A protein surface that mixes exposed hydrocarbon with arginine and glutamine poses a double problem: a binder has to cover the nonpolar parts while leaving every nearby charge and amide with either a partner or access to water. Such a surface, largely helical, was the site for a nanobody (VHH) against ATP synthase subunit delta from Bacteroidota.

Target sequence: MNEGLIASRYAGALLQYAIEHHADTDLYHMMKQVADCYLNVPDLGRTFGNWTLDTEKRKALFLDLFPGYNPQSLDVLSNFLDLLIRQRRENAMHSVSLQYADKYRDRHGIIYGVFTTTLPPDDGLLEKIRNLLNPGNPEKVELEWKEDPDLIGGFTLTLGMNEWDASLRTRLREVGKSYGLKEFY

Starting nanobody: QVQLQESGGGLVQAGGSLRLSCAASGTTLRDGAMGWYRQAPGKEREFVAAIFGKVFKFYADSVKGRFTISRDNAKNTVYLQMNSLKPEDTAVYYCAVGDDFVDDEDYVKYWGQGTQVTVSS

Structure prediction before any mutation:
Amino acid sequence: MNEGLIASRYAGALLQYAIEHHADTDLYHMMKQVADCYLNVPDLGRTFGNWTLDTEKRKALFLDLFPGYNPQSLDVLSNFLDLLIRQRRENAMHSVSLQYADKYRDRHGIIYGVFTTTLPPDDGLLEKIRNLLNPGNPEKVELEWKEDPDLIGGFTLTLGMNEWDASLRTRLREVGKSYGLKEFY
Amino acid sequence: QVQLQESGGGLVQAGGSLRLSCAASGTTLRDGAMGWYRQAPGKEREFVAAIFGKVFKFYADSVKGRFTISRDNAKNTVYLQMNSLKPEDTAVYYCAVGDDFVDDEDYVKYWGQGTQVTVSS
């Protein structure tokens, strides 16, 4: 087994190492950006896994994204990239970035969701959704907005959780209606 | 074929120190993960420490601050420096080697024969 399980173990190792070096929050932001780069740069994985390229050039694919970060946090990322290259597990990096973010959010009680609409949502709508998802701690809800022009008069919400509470879904639908939106599945 | 040879065990008084070594032979293991487990009489074998790559070190809570794992890649050898030893550290200590990880027994590919550590009161 399989790339997902191996990546989960590497992500856990990275999180523990980052915590010990007080860099886990910086690495969270870095790993979210890395995951985004995999979506926007189709050849990133092939280039990182290309053993004929110089090791420092391959590490620079990621390190050069973060010039403003604390040197200690950059060292954590650099050492982790060395680990993956040494172990010949470069192909796990995308999954590691995603699973690191999930593990970090689980540890910190952060709920992550993608809210998709035709137009940018009202700040009041977003705050109501945050309060529904994490009552008492709405600041621990991270909502990313995505545009979908085909959702005429509607919205979707995708959560990083494996399970939907039916009561929550009903309340979310009613909040959406108060802003003129239909919930789509 | 990989062969693991532990050494450095023995009898020591509480508060004392020992250094365990495990030399790997038969193939190059510098890219693999190395670690230590221990088994006291009548108990299940338990994880002690692991090292992945150069800097990724992990310890069981019971030994944090007292034990230090290190490796010498040129010699294919992993070390366990055990300080401030307690009678509950008495066990057979096993070297463990795997491809990526050894902090879970399911990922250990090769086990050593074990070396006895006895800590007297």
């Amino acid at each position: 087994m399989n790339e997902g399980l191996i990546a989960s173990r590497y992500a856990g190792a990275l999180l523990q190492y980052a915590i010990e070096h007080h860099a886990d929050t910086d690495l969270y932001h870095m790993m979210k950006q890395v995951a985004d780069c995999y979506l926007n740069v189709p050849d990133l994985g092939r280039t990182f896994g290309n053993w004929t390229l110089d090791t420092e050039k391959r590490k620079a694919l990621f390190l050069d994204l973060f010039p403003g970060y604390n040197p200690q946090s950059l060292d954590v990322l650099s050492n982790f990239l060395d680990l993956l290259i040494r172990q010949r597990r470069e192909n796990a990096m995308h999954s590691v970035s995603l699973q690191y973010a999930d593990k970090y959010r689980d540890r910190h009680g952060i709920i992550y969701g993608v809210f998709t609409t035709t137009l940018p949502p009202d700040d009041g709508l977003l705050e109501k959704i945050r309060n529904l998802l994490n009552p008492g701690n709405p600041e621990k809800v991270e909502l990313e907005w995505k545009e979908d022009p085909d959702l005429i008069g509607g919205f979707t919400l995708t959560l990083g959780m494996n399970e939907w509470d039916a009561s929550l879904r009903t309340r979310l639908r009613e909040v959406g209606k108060s802003y003129g939106l239909k919930e789509f599945y | 074929q990989v062969q693991l040879q532990e050494s450095g065990g023995g009898l020591v008084q509480a508060g004392g120190s020992l250094r365990l070594s495990c030399a790997a032979s038969g193939t190059t293991l510098r890219d693999g993960a190395m670690g230590w487990y221990r088994q006291a009489p009548g108990k299940e074998r338990e994880f002690v420490a692991a090292i992945f790559g150069k800097v990724f070190k992990f310890y069981a809570d019971s030994v944090k601050g007292r034990f230090t794992i290190s490796r010498d890649n040129a010699k294919n050898t992993v070390y366990l420096q055990m300080n401030s030893l307690k009678p509950e550290d008495t066990a057979v200590y096993y070297c463990a080697v795997g491809d990526d990880f050894v902090d879970d027994e399911d990922y250990v590919k090769y086990w050593g024969q074990g070396t006895q550590v006895t800590v007297s009161s």

All structures and binding outcomes here were computational predictions, and none was measured. Residues were numbered sequentially along each chain, without an antibody numbering scheme. At the outset, the binder's CDR2 lay against target residues including Ala13, Tyr17, Phe80 and Leu83, while CDR3 reached Arg9, Tyr10 and Arg89. Each variant was made from, and compared with, the best design so far, termed the baseline.

G32Y placed a large ring in CDR1, where the binder's Gly32 had only grazed target Gln87. The variant scored about level with the starting design, which remained the baseline. Tyr32 found no lasting partner on the target, so its added surface probably went unused.

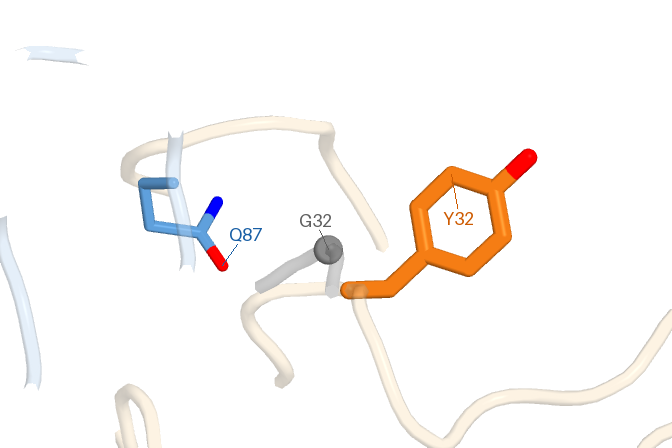
G32Y, with the old residue in gray, the new side chain in orange and target Gln87 in blue. Only one of the repeated predictions is pictured each time, with dashes for its possible hydrogen bonds; a bond that most other predictions lack is treated as absent in the text.

D99Y replaced a CDR3 aspartate whose backbone had hydrogen-bonded to target Gln87. This variant was a better predicted binder and became the baseline. Tyr99 itself only brushed Gln87, but the nanobody shifted: its Phe58 left target Gln16 for Arg9 and Tyr10, which its Phe101 no longer touched. The gain may have come from this repacking or from removal of the carboxylate.

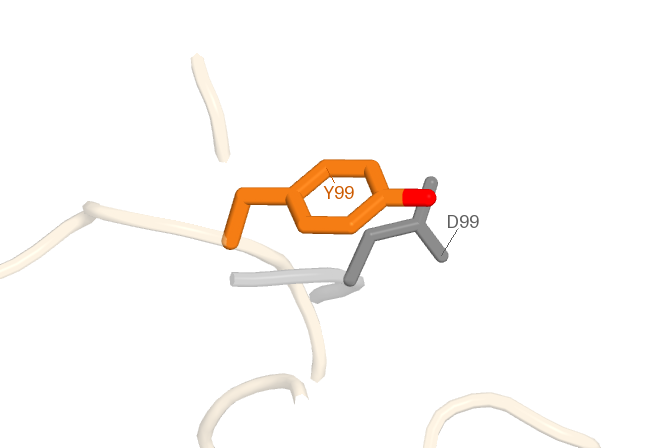
D99Y, with the old binder superimposed on the new pose and no target residue near enough to draw.

F52Y added a hydroxyl to a CDR2 ring that rested against target Leu83 and Gln87. It scored below the baseline and was dropped. Tyr52 kept both partners, and binder Asp103 gained contact with target Arg9. The contacts showed no clear cause, although a hydroxyl beside leucine may have been costly to accommodate.

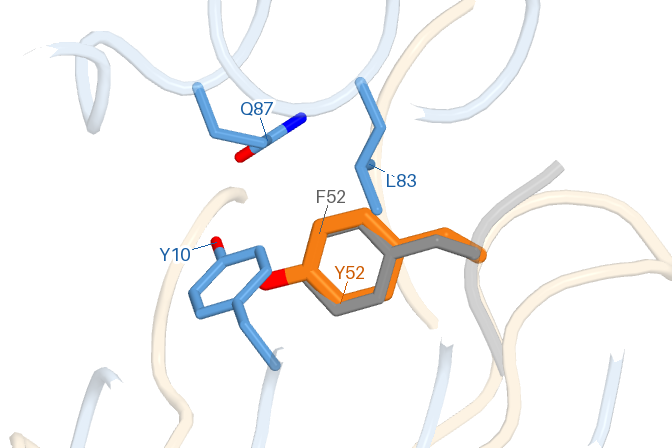
F52Y beside target Tyr10, Leu83 and Gln87.

K109D reversed the charge of a CDR3 residue that had no persistent contact with the target. The variant scored above the baseline, and the substitution was carried forward with D99Y. Asp109 also stayed clear of the target, but binder Tyr99 now packed against Gln87 and hydrogen-bonded to the backbone of Arg86. The effect appeared indirect, perhaps through loop conformation or a better charge match with the arginine-rich site.

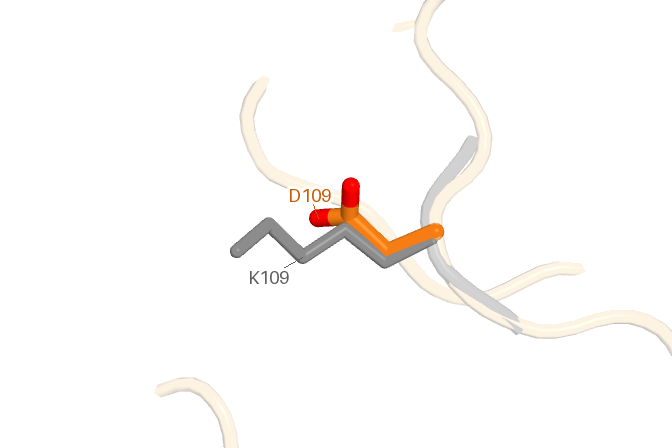
K109D, with the old binder overlaid on the new pose and no target residue within drawing distance.

Y99D restored the original aspartate in place of the tyrosine that now engaged target Arg86 and Gln87. The result was a poorer predicted binder, so Tyr99 stayed. Asp99 lacked the bond to Arg86 and scarcely reached Gln87, although binder Phe56 gained contact with target Ala13. Tyrosine had thus outscored aspartate with either charge at position 109, suggesting that an uncharged ring suited position 99.

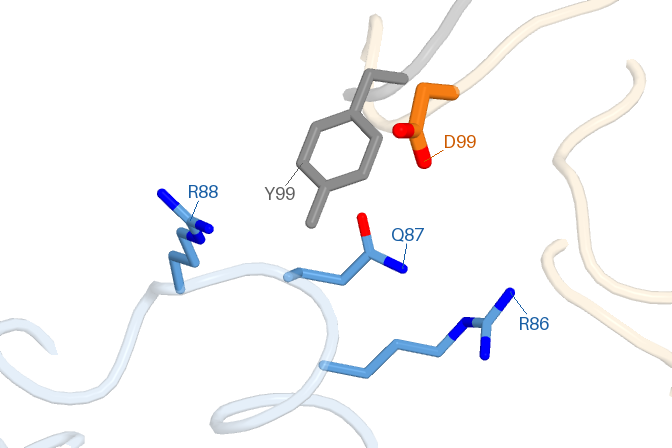
Y99D with target Arg86, Gln87 and Arg88.

K54A shortened a CDR2 lysine that had no stable partner on the target. The variant scored far below the baseline and was discarded. Ala54 lightly touched target Arg86, and the pose shifted. Some contacts formed, but binder Phe47 lost target Arg9, binder Phe52 lost Gln87, and the salt bridge from binder Lys57 to Glu20 disappeared. Lys54 may therefore have helped to position CDR2 without itself binding the target.

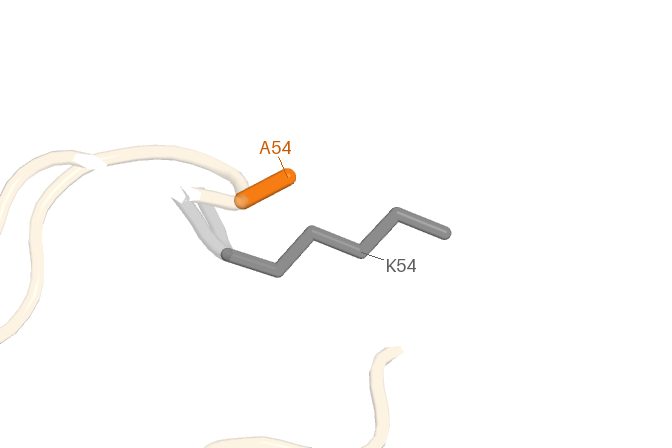
K54A, with the old binder aligned to the new pose and no target residue close enough to show.

Y107S removed a CDR3 ring that had been in marginal contact with target Met1. This gave a poorer predicted binder, and the baseline was unchanged. Ser107 had no lasting target contact, binder Tyr99 lost its packing against Gln87, and binder Asp100 lost its hydrogen bond to Tyr10. The ring plausibly supported the shape of CDR3.

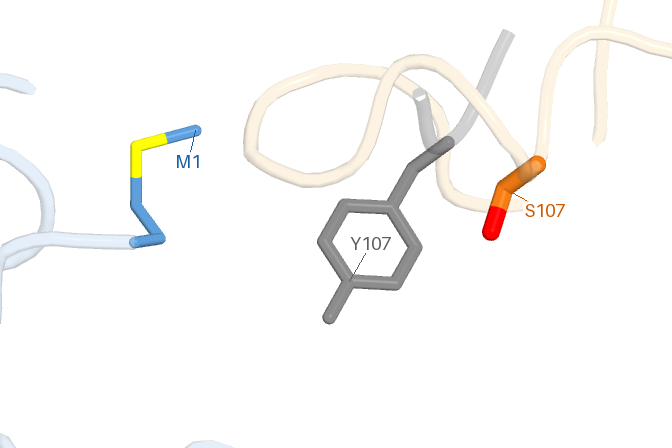
Y107S near target Met1.

F56L put a smaller, branched side chain in place of the CDR2 ring lodged among target Tyr17, Asn79, Phe80 and Leu83. The variant was a far poorer predicted binder and was not kept. Leu56 retained Phe80 and Leu83 but exchanged Tyr17 and Asn79 for Tyr10 and Ala13. Binder Phe47 and Lys57 also lost target Arg9 and Glu20, respectively. Hydrophobicity alone seemed insufficient here, probably because leucine lacked the reach and flat face needed to span the patch.

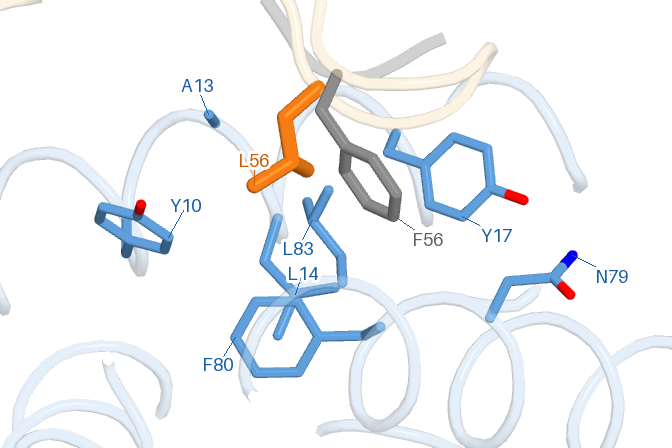
F56L among target residues including Tyr10, Ala13, Tyr17, Asn79, Phe80 and Leu83.

Y99F removed the hydroxyl from the CDR3 tyrosine that lay against target Gln87 and hydrogen-bonded to the Arg86 backbone. Scoring above the baseline, this variant replaced it. Phe99 gave up the bond to Arg86, kept the packing and bonded to Gln87 through its own backbone. Binder Asp100 gained packing against target Tyr10, and binder Lys64 was no longer near the like charge of target Lys103. Taken together, aspartate, tyrosine and phenylalanine pointed to the ring as the useful feature, with a better fit in the absence of the hydroxyl.

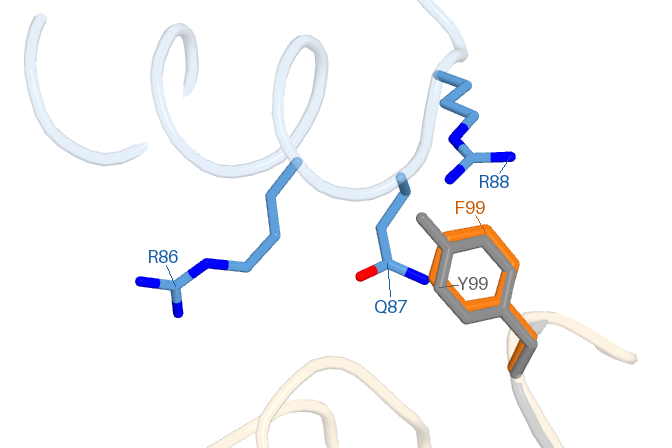
Y99F alongside target Arg86, Gln87 and Arg88.

D31E lengthened a CDR1 aspartate that packed against target Arg86, formed a salt bridge with it and made a backbone hydrogen bond to Gln87. The variant scored about the same as the baseline and was not adopted. Glu31 kept only the packing against Arg86. The lost polar bonds may have contributed little net energy, as is common where water competes for them.

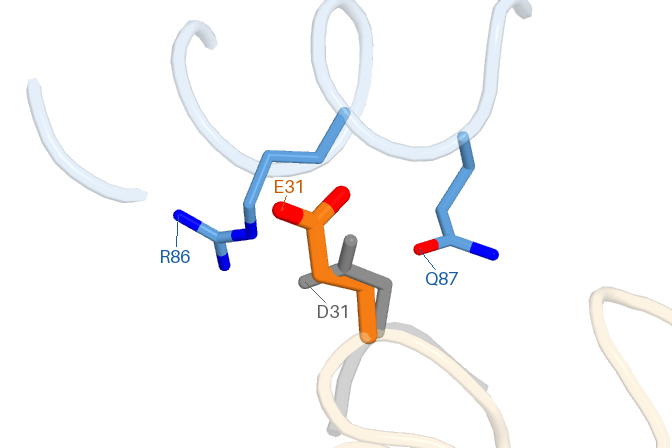
D31E next to target Arg86 and Gln87.

G53F introduced a ring at a CDR2 glycine with no regular target contact. It yielded a poorer predicted binder, and glycine was retained. Phe53 lay against target Arg86, but binder Asp31 lost its backbone bond to Gln87, while binder Asp100 and Val102 lost their packing against Tyr10 and Arg9, respectively. The extra bulk seemed to buy a local contact at the expense of the other loops.

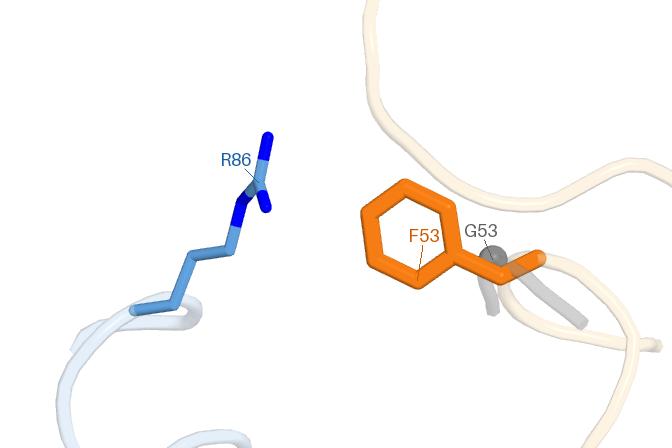
G53F with target Arg86.

F58Y added a hydroxyl to the CDR2 ring seated against target Arg9, Tyr10 and Ala13. The variant scored far below the baseline and was rejected. No reliable pose was obtained, so its contacts could not be assigned. One possibility was that the tip of the ring had neither room nor a hydrogen-bond partner for an oxygen.

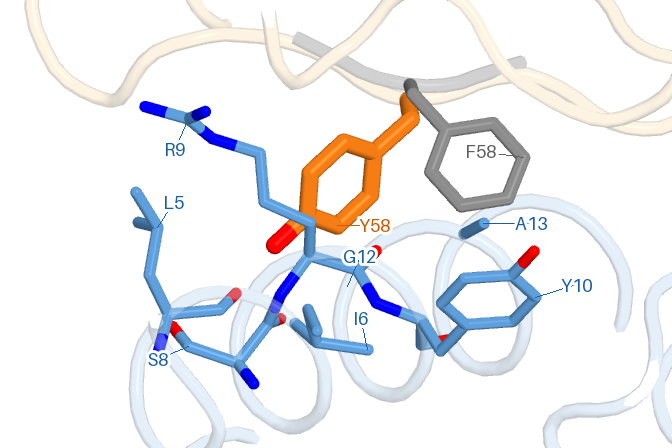
F58Y laid onto the earlier design's pose, with target residues including Ile6, Arg9, Tyr10 and Ala13.

K54A was tried again on the baseline containing Phe99, in which binder Lys54 still had no stable target contact. Once more the variant was a far poorer predicted binder, and lysine stayed. Ala54 grazed target Arg86 in a shifted pose, where binder Phe52 traded Leu83 and Gln87 for Ala13 and binder Phe47 lost Arg9. A shift in both backgrounds supported an indirect structural role for Lys54, although the mechanism remained unclear.

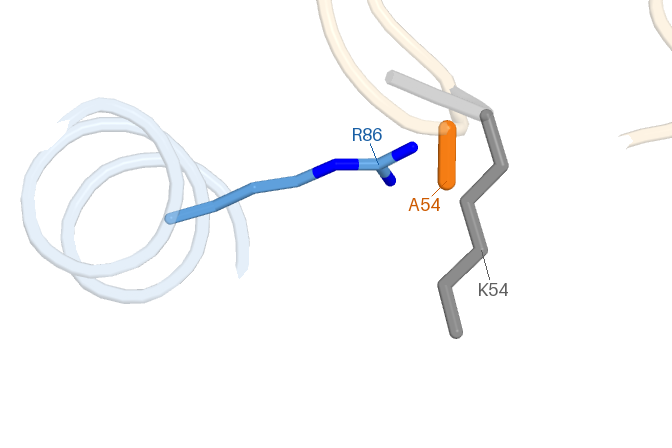
K54A near target Arg86, with the old binder superimposed on the new pose.

Y59V replaced a CDR2 tyrosine that only skimmed target Arg9 and Gln16. The variant was neither a better nor a poorer predicted binder to any clear degree, and the baseline stood. Val59 made no persistent target contact, suggesting that those glancing interactions were dispensable.

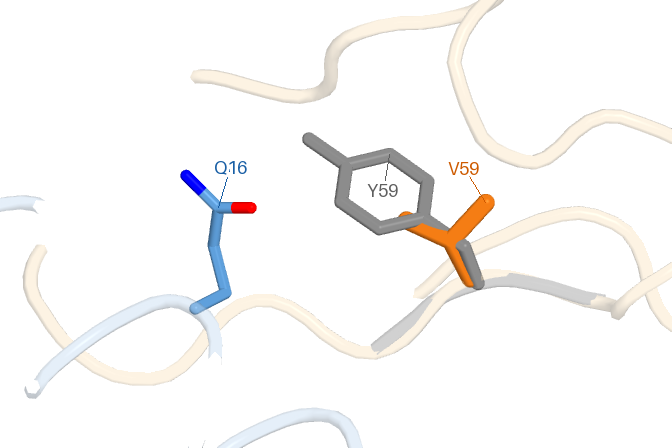
Y59V beside target Gln16.

F52W enlarged the CDR2 ring that lay against target Leu83 and Gln87. It scored far below the baseline and was set aside. Trp52 kept these partners and added Arg86, but binder Asp31, Asp100 and Asp103 lost their packing against target Arg86, Tyr10 and Leu5, respectively. Binder Lys64 also came close to target Lys103. Together with F52Y, this suggested a space that fitted phenylalanine and tolerated additions to the ring poorly.

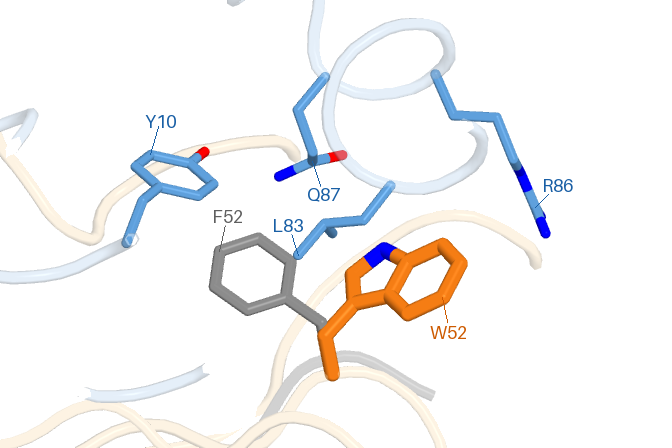
F52W among target Tyr10, Leu83, Arg86 and Gln87.

A33M extended a CDR1 alanine that had no lasting contact with the target. The variant was a better predicted binder and was taken as the baseline. Met33 made light contact with target Tyr10 and Gln87, and binder Phe52 gained packing against Arg86. The flexible, nonpolar side chain may have filled spare room between the loops, though such slight contacts left the explanation tentative.

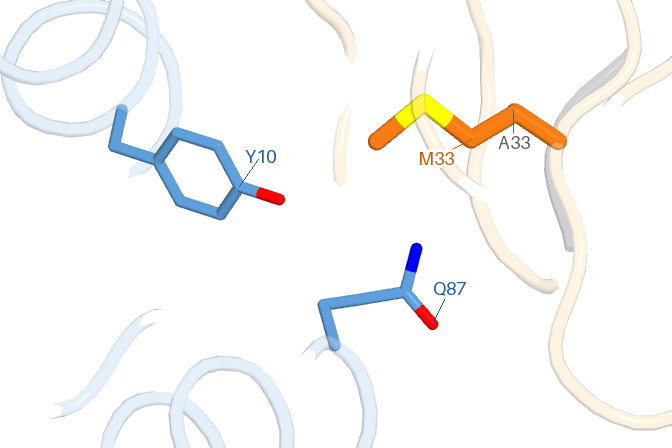
A33M with target Tyr10 and Gln87.

F58Y was repeated with Met33 present, again altering the binder ring that met target Arg9, Tyr10 and Ala13. The variant scored far below this baseline too and was discarded. It again gave no dependable pose, consistent with an intolerance of the hydroxyl that Met33 did not relieve.

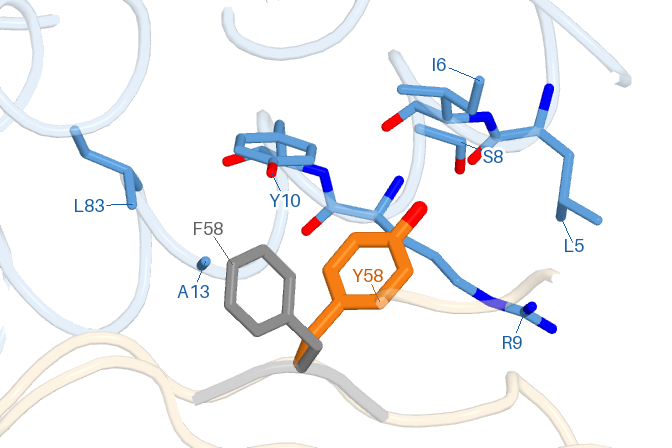
F58Y placed on the earlier design's pose, with target residues including Arg9, Tyr10, Ala13 and Leu83.

Y107F removed the hydroxyl from the CDR3 tyrosine that now rested on target Met1. It scored roughly on a par with the baseline, which kept Tyr107. Phe107 had no consistent target contact. Since serine had scored below tyrosine, the ring probably mattered more than either the hydroxyl or the contact with Met1.

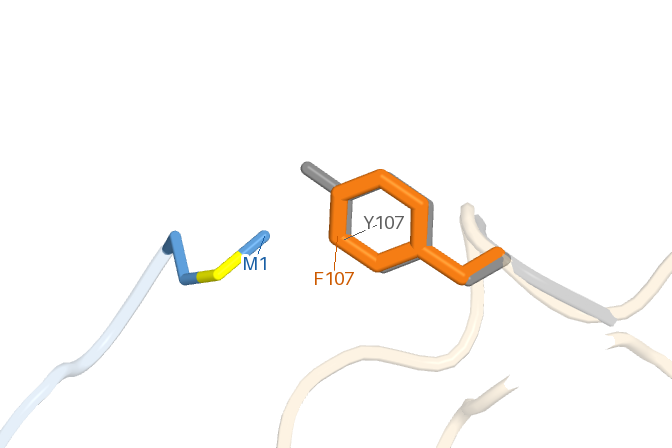
Y107F near target Met1.

The best design overall carried A33M/D99F/K109D. It was a far better predicted binder than the starting nanobody, and its interface was modelled with confidence.

Final nanobody: QVQLQESGGGLVQAGGSLRLSCAASGTTLRDGMMGWYRQAPGKEREFVAAIFGKVFKFYADSVKGRFTISRDNAKNTVYLQMNSLKPEDTAVYYCAVGFDFVDDEDYVDYWGQGTQVTVSS

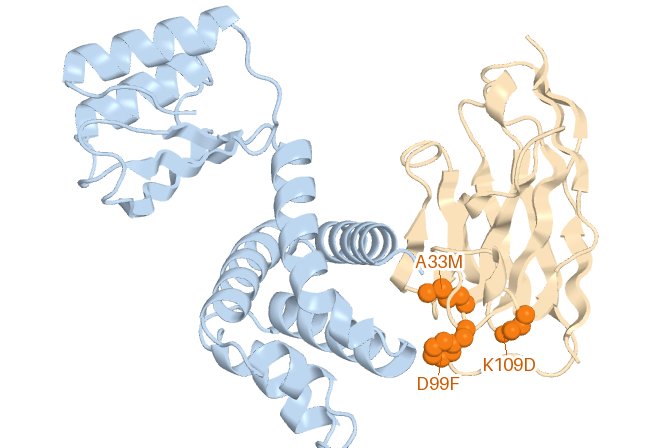
The whole final complex, with the target in pale blue, the binder in pale orange and the side chains that differ from the start as orange spheres.

Against this target, the predictions favored a core of binder phenylalanines: Phe56 against Tyr17, Asn79, Phe80 and Leu83; Phe58 against Arg9, Tyr10 and Ala13; Phe52 against Leu83, Arg86 and Gln87; and Phe99 against Gln87 and Arg88. Acidic binder residues bordered this core in the final model, with Asp100 and Asp103 pairing with target Arg89 and Asp31 with Arg86, although the first two were never varied and the last tolerated glutamate. In supporting binder positions, the predictions favored methionine at 33, glycine at 53, lysine at 54, an aromatic ring at 107 and aspartate over lysine at 109. They disfavored hydroxyls on the rings at 52, 58 and 99, extra bulk at 52 or 53, leucine at 56, aspartate at 99, and the trimming of residues 54 and 107, however little these appeared to touch the target.